The target was tetraacyldisaccharide 4'-kinase from Gammaproteobacteria, possibly a single domain of it, with the sequence: MVGNLTAGGNGKTPVVVWLVEQLQQRGIRVGVVSRGYGGKAESYPLLLSADTTTAQAGDEPVLIYQRTDAPVAVSPVRSDAVKAILA

The starting binder was a 124-residue nanobody with the sequence: DVQLVESGGGLVQPGGSLRLSCAYSGSLYSNYFLDWYRQAPGKERELVAGILHLASASADSTNYADSVKGRFTISRDSAKNTVYLQMNSLKPEDTAVYYCNAAEWTDDYPEEYWGQGTQVTVSS

Backbone model:
């Protein structure tokens, strides 16, 4: 695990996907953290899985996960999402 | 705009060595990749070695394709805006056009820059 990227929901999803793909191509382990705007989970942090819905996590985190298969976590507190990725 | 110029290619015997240079002009943002790719005839271009520079990190990270690990070394001299690829123990399968590439991004958009390529031929 080398680093984490933050997604903020400002129409920057294509840049985040591109960057994750660049890092993966190089064998660099990368995770993505987000606040999960537009979603509402029962508890946080939420580490995404194949079953995670946009209602739970928001559109952007789900899209990044589906496109890249990178670890993605959402939390209103960013550091909690980072800890979830690192665990 | 960033411009990249490769040099140092040539003909070399198997087991030999070459050092490629890539001089880049212009300014890169705070975060970027500086990479060497290669493309053999009839094959797709492939990443050979890369440097990841992050302004928040104390040192650059390097990465290598499995096929070249232990034989090739990427490095740079930031004072000279130059990236190097030291290629040792060369094999015929290393024959390709080698390209220097820089990729940088802002919050909104990635930008990529490519050199013209330099031919490396490994042949008896």
């Amino acid at each position: 695990m080398v680093g984490n990227l933050t997604a903020g929901g400002n129409g920057k999803t294509p840049v985040v996907v591109w960057l994750v793909e660049q890092l993966q191509q190089r064998g660099i382990r990368v995770g993505v953290v987000s606040r999960g705007y537009g979603g509402k989970a029962e508890s946080y942090p939420l580490l995404l899985s194949a079953d995670t819905t946009t209602a739970q996590a928001g559109d952007e985190p789900v899209l990044i996960y589906q496109r890249t298969d990178a670890p993605v976590a959402v939390s209103p507190v960013r550091s909690d999402a980072v800890k979830a990725i690192l665990a | 705009d960033v411009q990249l110029v490769e040099s140092g290619g040539g003909l070399v015997q198997p087991g030999g060595s070459l050092r490629l240079s890539c001089a880049y002009s212009g300014s890169l943002y705070s975060n970027y990749f500086l990479d060497w790719y290669r493309q053999a005839p009839g094959k797709e271009r492939e990443l050979v070695a890369g440097i990841l520079h992050l302004a928040s990190a104390s040192a650059d990270s390097t990465n290598y394709a499995d096929s070249v690990k232990g034989r090739f070394t990427i490095s740079r001299d930031s004072a000279k805006n130059t990236v190097y690829l030291q290629m040792n123990s060369l094999k015929p399968e290393d024959t390709a056009v080698y390209y220097c590439n820089a990729a940088e991004w802002t919050d909104d958009y990635p930008e990529e820059y490519w050199g013209q390529g330099t031919q490396v031929t490994v042949s008896s």

The site lay mainly on a helical stretch of the target comprising P14, V15, W18, L19, Q22, L23 and R26, with strand residue L5 and loop residues M1 and I28 nearby. Numbering is sequential along each chain and follows no antibody scheme. All structures and binding outcomes here were computed, and none was measured.

The first variant carried F33L in the binder's CDR1 and Y109W in CDR3. F33 had packed against target W18, L19, Q22, L23 and R26, while Y109 only grazed V15. The variant scored below the starting design. L33 packed against R26 alone, W109 still only grazed V15, and in the shifted pose binder D108 lost its salt bridge to target K12. Leucine probably covered too little of the helix, although neither swap was tested alone.

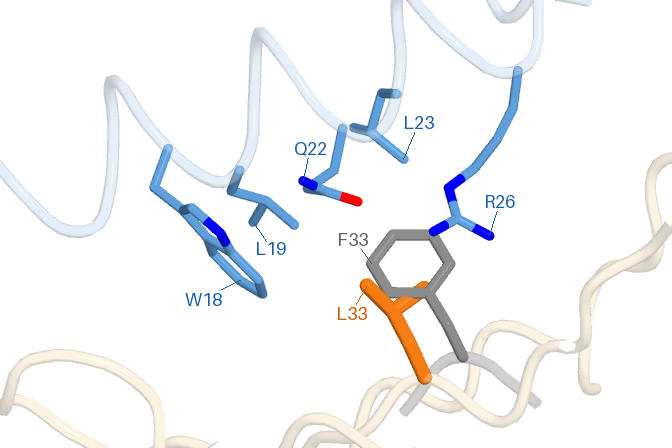
F33L is shown with target W18, L19, Q22, L23 and R26, with the old side chain gray, the new one orange and target residues blue. These views use one predicted model apiece and draw its polar contacts as dashes; the text goes by what most predictions agree on, which may be fewer bonds.

The next variant paired F33M, at the same broad helix contact, with D108N, which neutralized the binder's partner for target K12. The modelled interaction got weaker, and no reliable pose emerged. Loss of the flat ring, the charge or both could have been responsible.

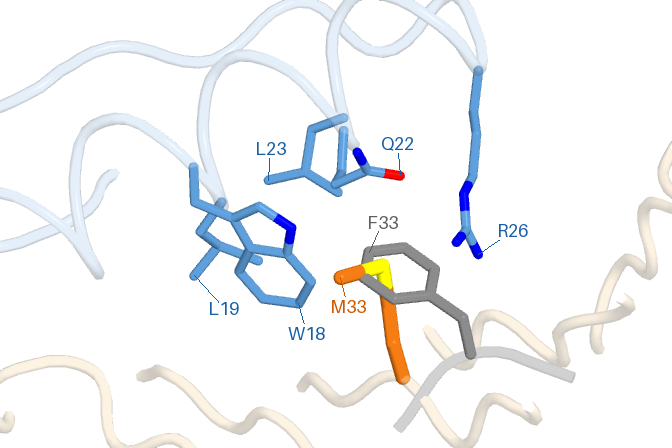
F33M is shown with target W18, L19, Q22, L23 and R26.

A103S and W105F were then combined in CDR3, where A103 had rested on target W18 and W105 on V15, W18 and L19. This variant was predicted to bind more tightly and became the best design so far. S103 lightly touched W18 and R26, and F105 packed against P14, V15 and W18. As the pose moved, binder L54 gained target L19 and binder N63 exchanged R26 for I28, while binder L47 left Q25 and D107 left K12. The smaller ring may have allowed this new seating, but the two swaps were not separated.

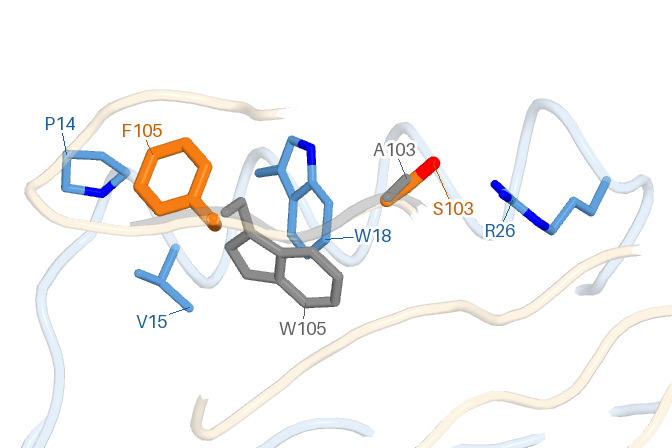
W105F and A103S are shown with target P14, V15, W18 and R26, with the old binder laid onto the new pose.

On that background, L52S in CDR2 was tried with E104D in CDR3. L52 had brushed target L19 and L23, and E104 had brushed W18. The variant scored far below the best design so far. S52 grazed R26 and I28, and D104 made no lasting contact. The shifted binder gained some packing, including F105 on L19, but lost F33 on W18, L54 on L19 and N63 on I28. A small polar serine may have been a poor neighbor for the target's leucines.

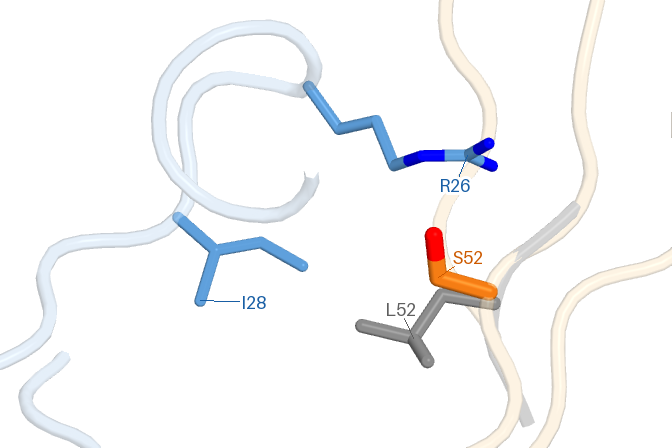
L52S is shown with target R26 and I28, with the old binder laid onto the new pose.

F105M replaced the binder ring that lay against target P14, V15 and W18. Predicted binding was about the same, and F105 was retained. Methionine still packed against P14 and W18, though not V15, suggesting that a nonpolar side chain of similar size could serve here without being aromatic.

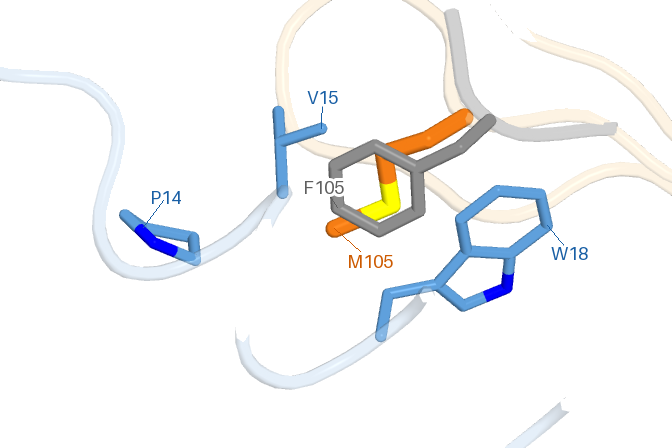
F105M is shown with target P14, V15 and W18.

Another variant combined F33L, F105W and P110M. Binder F33 had spanned the helix from W18 to R26, F105 had covered P14, V15 and W18, and P110 had just reached W18. It was predicted to bind more weakly. L33 kept only Q22 and R26, W105 packed against V15, W18 and L19, and M110 packed against W18. The pose regained features of the start, with binder L47 on Q25 and N63 on R26, and lost L54 on L19 and N63 on I28. Either the reduced coverage at 33 or the bulkier ring at 105 could explain the decline.

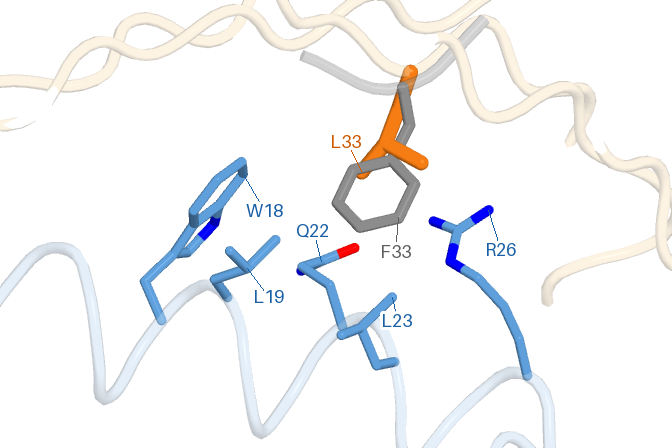
F33L is shown with target W18, L19, Q22, L23 and R26.

S103D changed a binder serine in light contact with target W18 and R26. The modelled interaction got much weaker. D103 packed against W18 and formed no salt bridge with R26. The pose shifted, bringing binder F105 from P14 to L19, N63 from I28 to R26 and D107 back to K12, while L54 left L19. A carboxylate pressed against tryptophan without a compensating charge probably paid a heavy cost for shedding water.

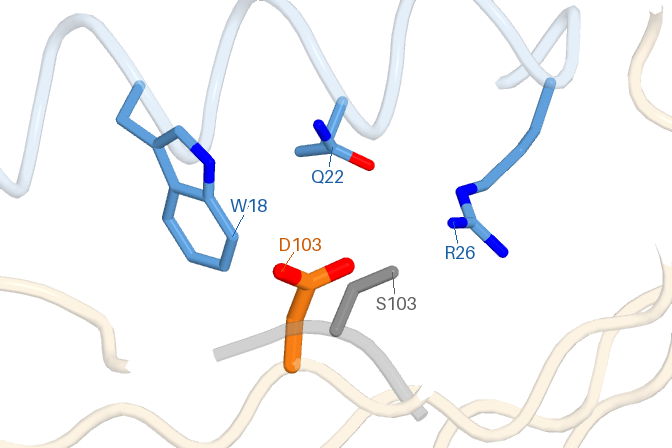
S103D is shown with target W18, Q22 and R26.

Y32F, S56G and E104I were introduced together across the three CDRs. Y32 and S56 had no persistent target contact, and E104 only skimmed W18. The variant scored above the best design so far, and all three swaps were carried forward. F32 and I104 each touched W18 lightly, while G56 made no lasting contact. These small differences did not explain the gain, although removing a hydroxyl and a charge near W18 may have suited its largely nonpolar ring.

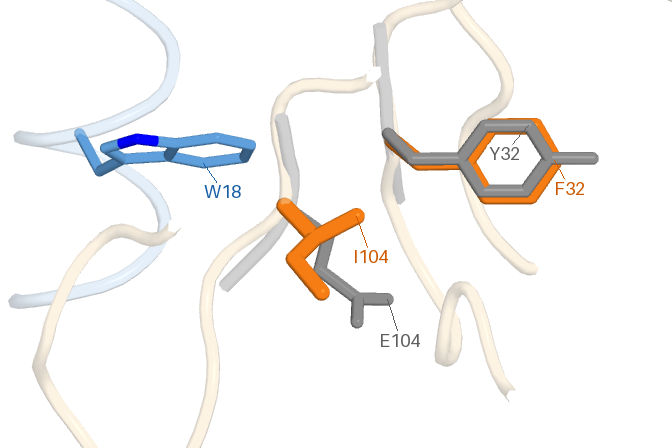
E104I and Y32F are shown with target W18.

The following variant carried F32Q, D35S and D108G. Binder F32 had grazed target W18, D35 in CDR1 had formed a salt bridge with R26, and D108 by then only brushed P14. Predicted binding was far weaker. Q32 and S35 held no stable contacts, while G108 made a backbone hydrogen bond to target N4. Binder L52 shifted onto W18 and L19, but F33 lost Q22, L54 lost L19 and N63 lost I28. The missing salt bridge was a plausible cause, though the other swaps may have contributed.

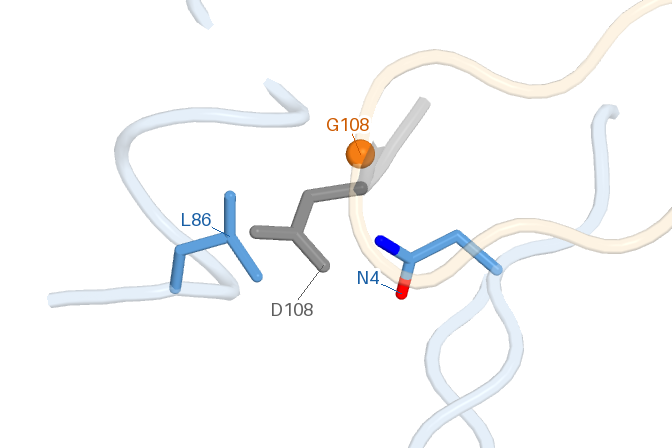
D108G is shown with target N4 and L86, with the old binder laid onto the new pose.

D35V altered only the binder aspartate paired with target R26. It scored far below the best design so far, and the complex could not be modelled with confidence. Valine offers arginine neither an opposite charge nor a hydrogen bond, so this single swap pointed to the salt bridge as an anchor.

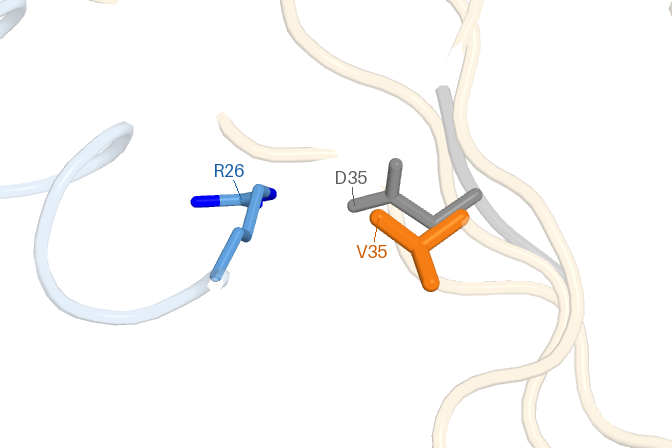
D35V is shown with target R26, with the variant laid onto the earlier design's pose.

S103E was next paired with F105R. Binder S103 had lightly touched target W18, Q22 and R26, and F105 had packed against P14, V15 and W18. The modelled interaction became much weaker. Both new side chains reached the same residues as before, so the contacts alone did not account for the result. The likely problem was chemical, since the swaps put charges beside W18 and the nonpolar P14 and V15.

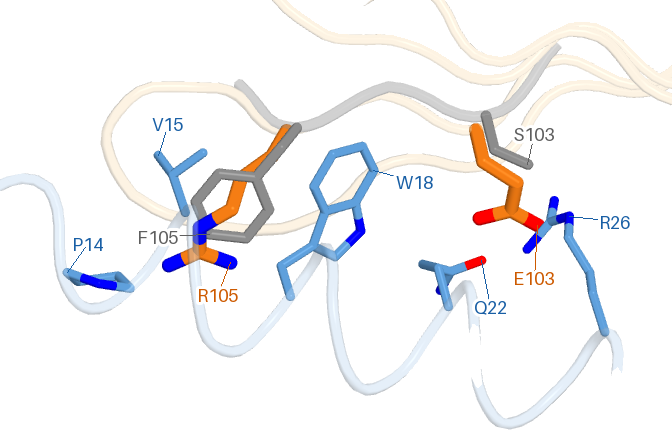
F105R and S103E are shown with target P14, V15, W18, Q22 and R26.

N31F, F33K and F105Y formed the next variant. Binder N31 had skimmed target V15 and W18, F33 had covered W18, L19, Q22, L23 and R26, and F105 had covered P14, V15 and W18. It was predicted to bind far more weakly and yielded no dependable pose. Lysine at 33 would bring a positive charge close to target leucines and R26, making it a likely culprit, but the other swaps could not be excluded.

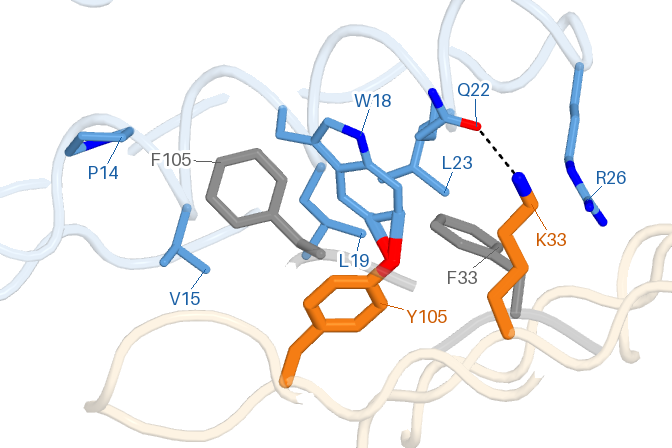
F33K and F105Y are shown with target P14, V15, W18, L19, Q22, L23 and R26.

S103G and D108E changed two CDR3 residues with light contacts, S103 to target W18, Q22 and R26, and D108 to P14. The variant scored far below the best design so far, and its placement was uncertain. Such marginal contacts offered little explanation, although glycine may have loosened the loop that presented F105.

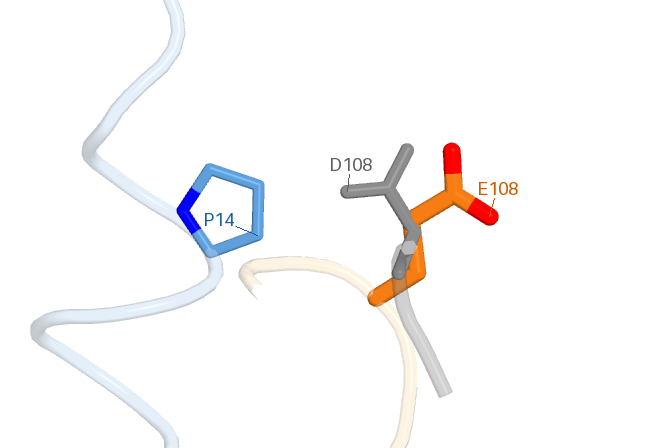
D108E is shown with target P14, with the variant laid onto the earlier design's pose.

S103D was then combined with I104F. The serine had brushed target W18, Q22 and R26, and the isoleucine had brushed W18. The modelled interaction got far weaker, with no trustworthy pose. S103D alone had already caused a large drop, so the aspartate may have been sufficient, and the effect of F104 remained unresolved.

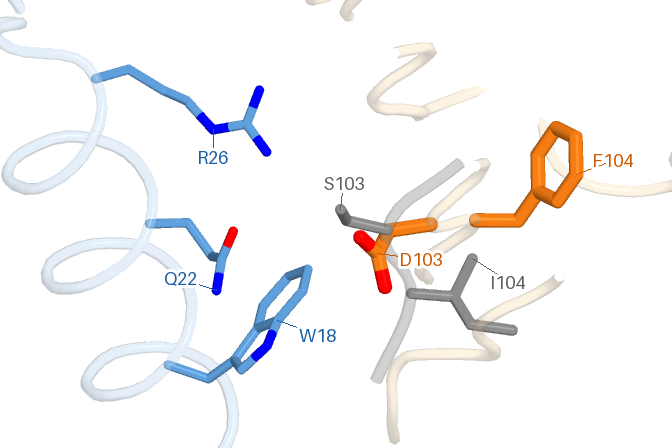
S103D and I104F are shown with target W18, Q22 and R26.

S103A and F105W, both returns to starting residues, were tried with I104S. All three outgoing residues had touched target W18, with S103 also grazing Q22 and R26 and F105 packing against P14 and V15. This variant was predicted to bind much more weakly. A103 packed against W18, S104 grazed it, and W105 lay on V15, W18 and L19. Binder N63 returned from I28 to R26, D107 and P110 regained K12 and W18, and L54 left L19. As before, tryptophan at 105 accompanied a pose resembling the start, possibly because it competed with L54 for L19.

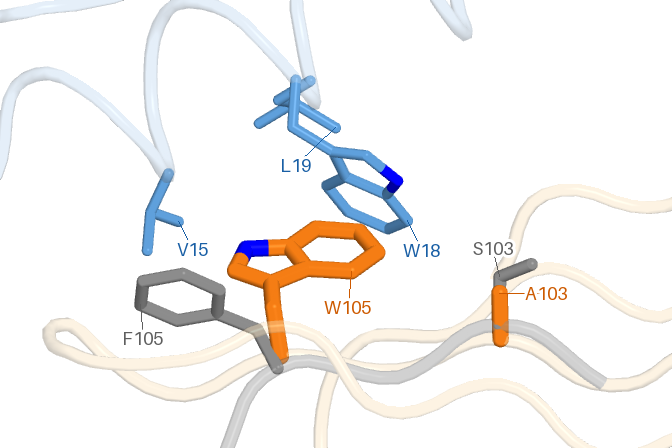
F105W and S103A are shown with target V15, W18 and L19, with the old binder laid onto the new pose.

Y109G removed a CDR3 side chain that by then had no persistent contact with the target. The modelled interaction got stronger, and the swap was kept. G109 also made no lasting contact, but neighboring P110 now packed against target W18. The benefit was probably indirect, with glycine letting the loop settle closer to the helix.

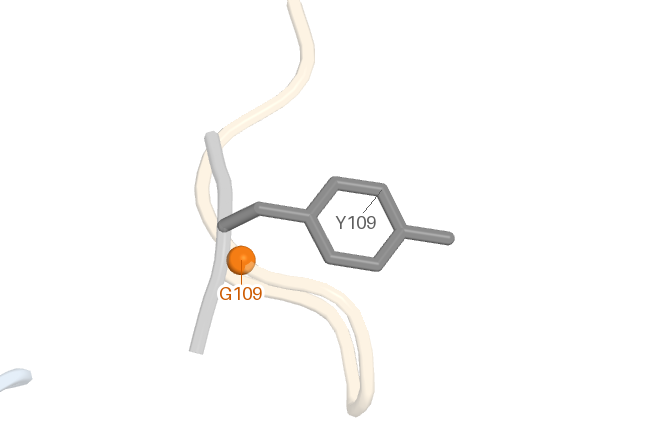
Y109G is shown, with no target residue close enough to be drawn.

That variant was the best overall. It carried Y32F, S56G, A103S, E104I, W105F and Y109G, scored far above the starting design and had a confidently predicted interface. Its sequence was: DVQLVESGGGLVQPGGSLRLSCAYSGSLYSNFFLDWYRQAPGKERELVAGILHLAGASADSTNYADSVKGRFTISRDSAKNTVYLQMNSLKPEDTAVYYCNASIFTDDGPEEYWGQGTQVTVSS

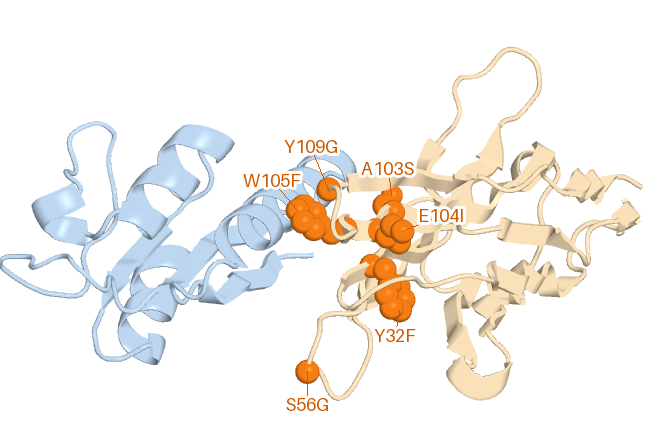
The final complex is shown with the target pale blue, the binder pale orange and the side chains that differ from the start as orange spheres.

For this target, the predictions favored nonpolar coverage of the helix together with an acidic partner for R26. Binder F33 supplied a broad ring across target W18, L19, Q22, L23 and R26, and D35 supplied the salt bridge. Position 105 suited a medium-sized nonpolar residue, phenylalanine or methionine, against P14 and W18. Around this core, binder L52 packed against L23, L54 against L5 and L19, L47 against R26, N63 against I28 and P110 against W18.

The favored supporting residues were serine at 103, glycine at 109 and, as part of a combined change, nonpolar residues at 32 and 104. The predictions argued against removing the acid at 35 or placing one at 103. They also disfavored replacing F33 or putting tryptophan or arginine at 105, although those swaps were only tested alongside others.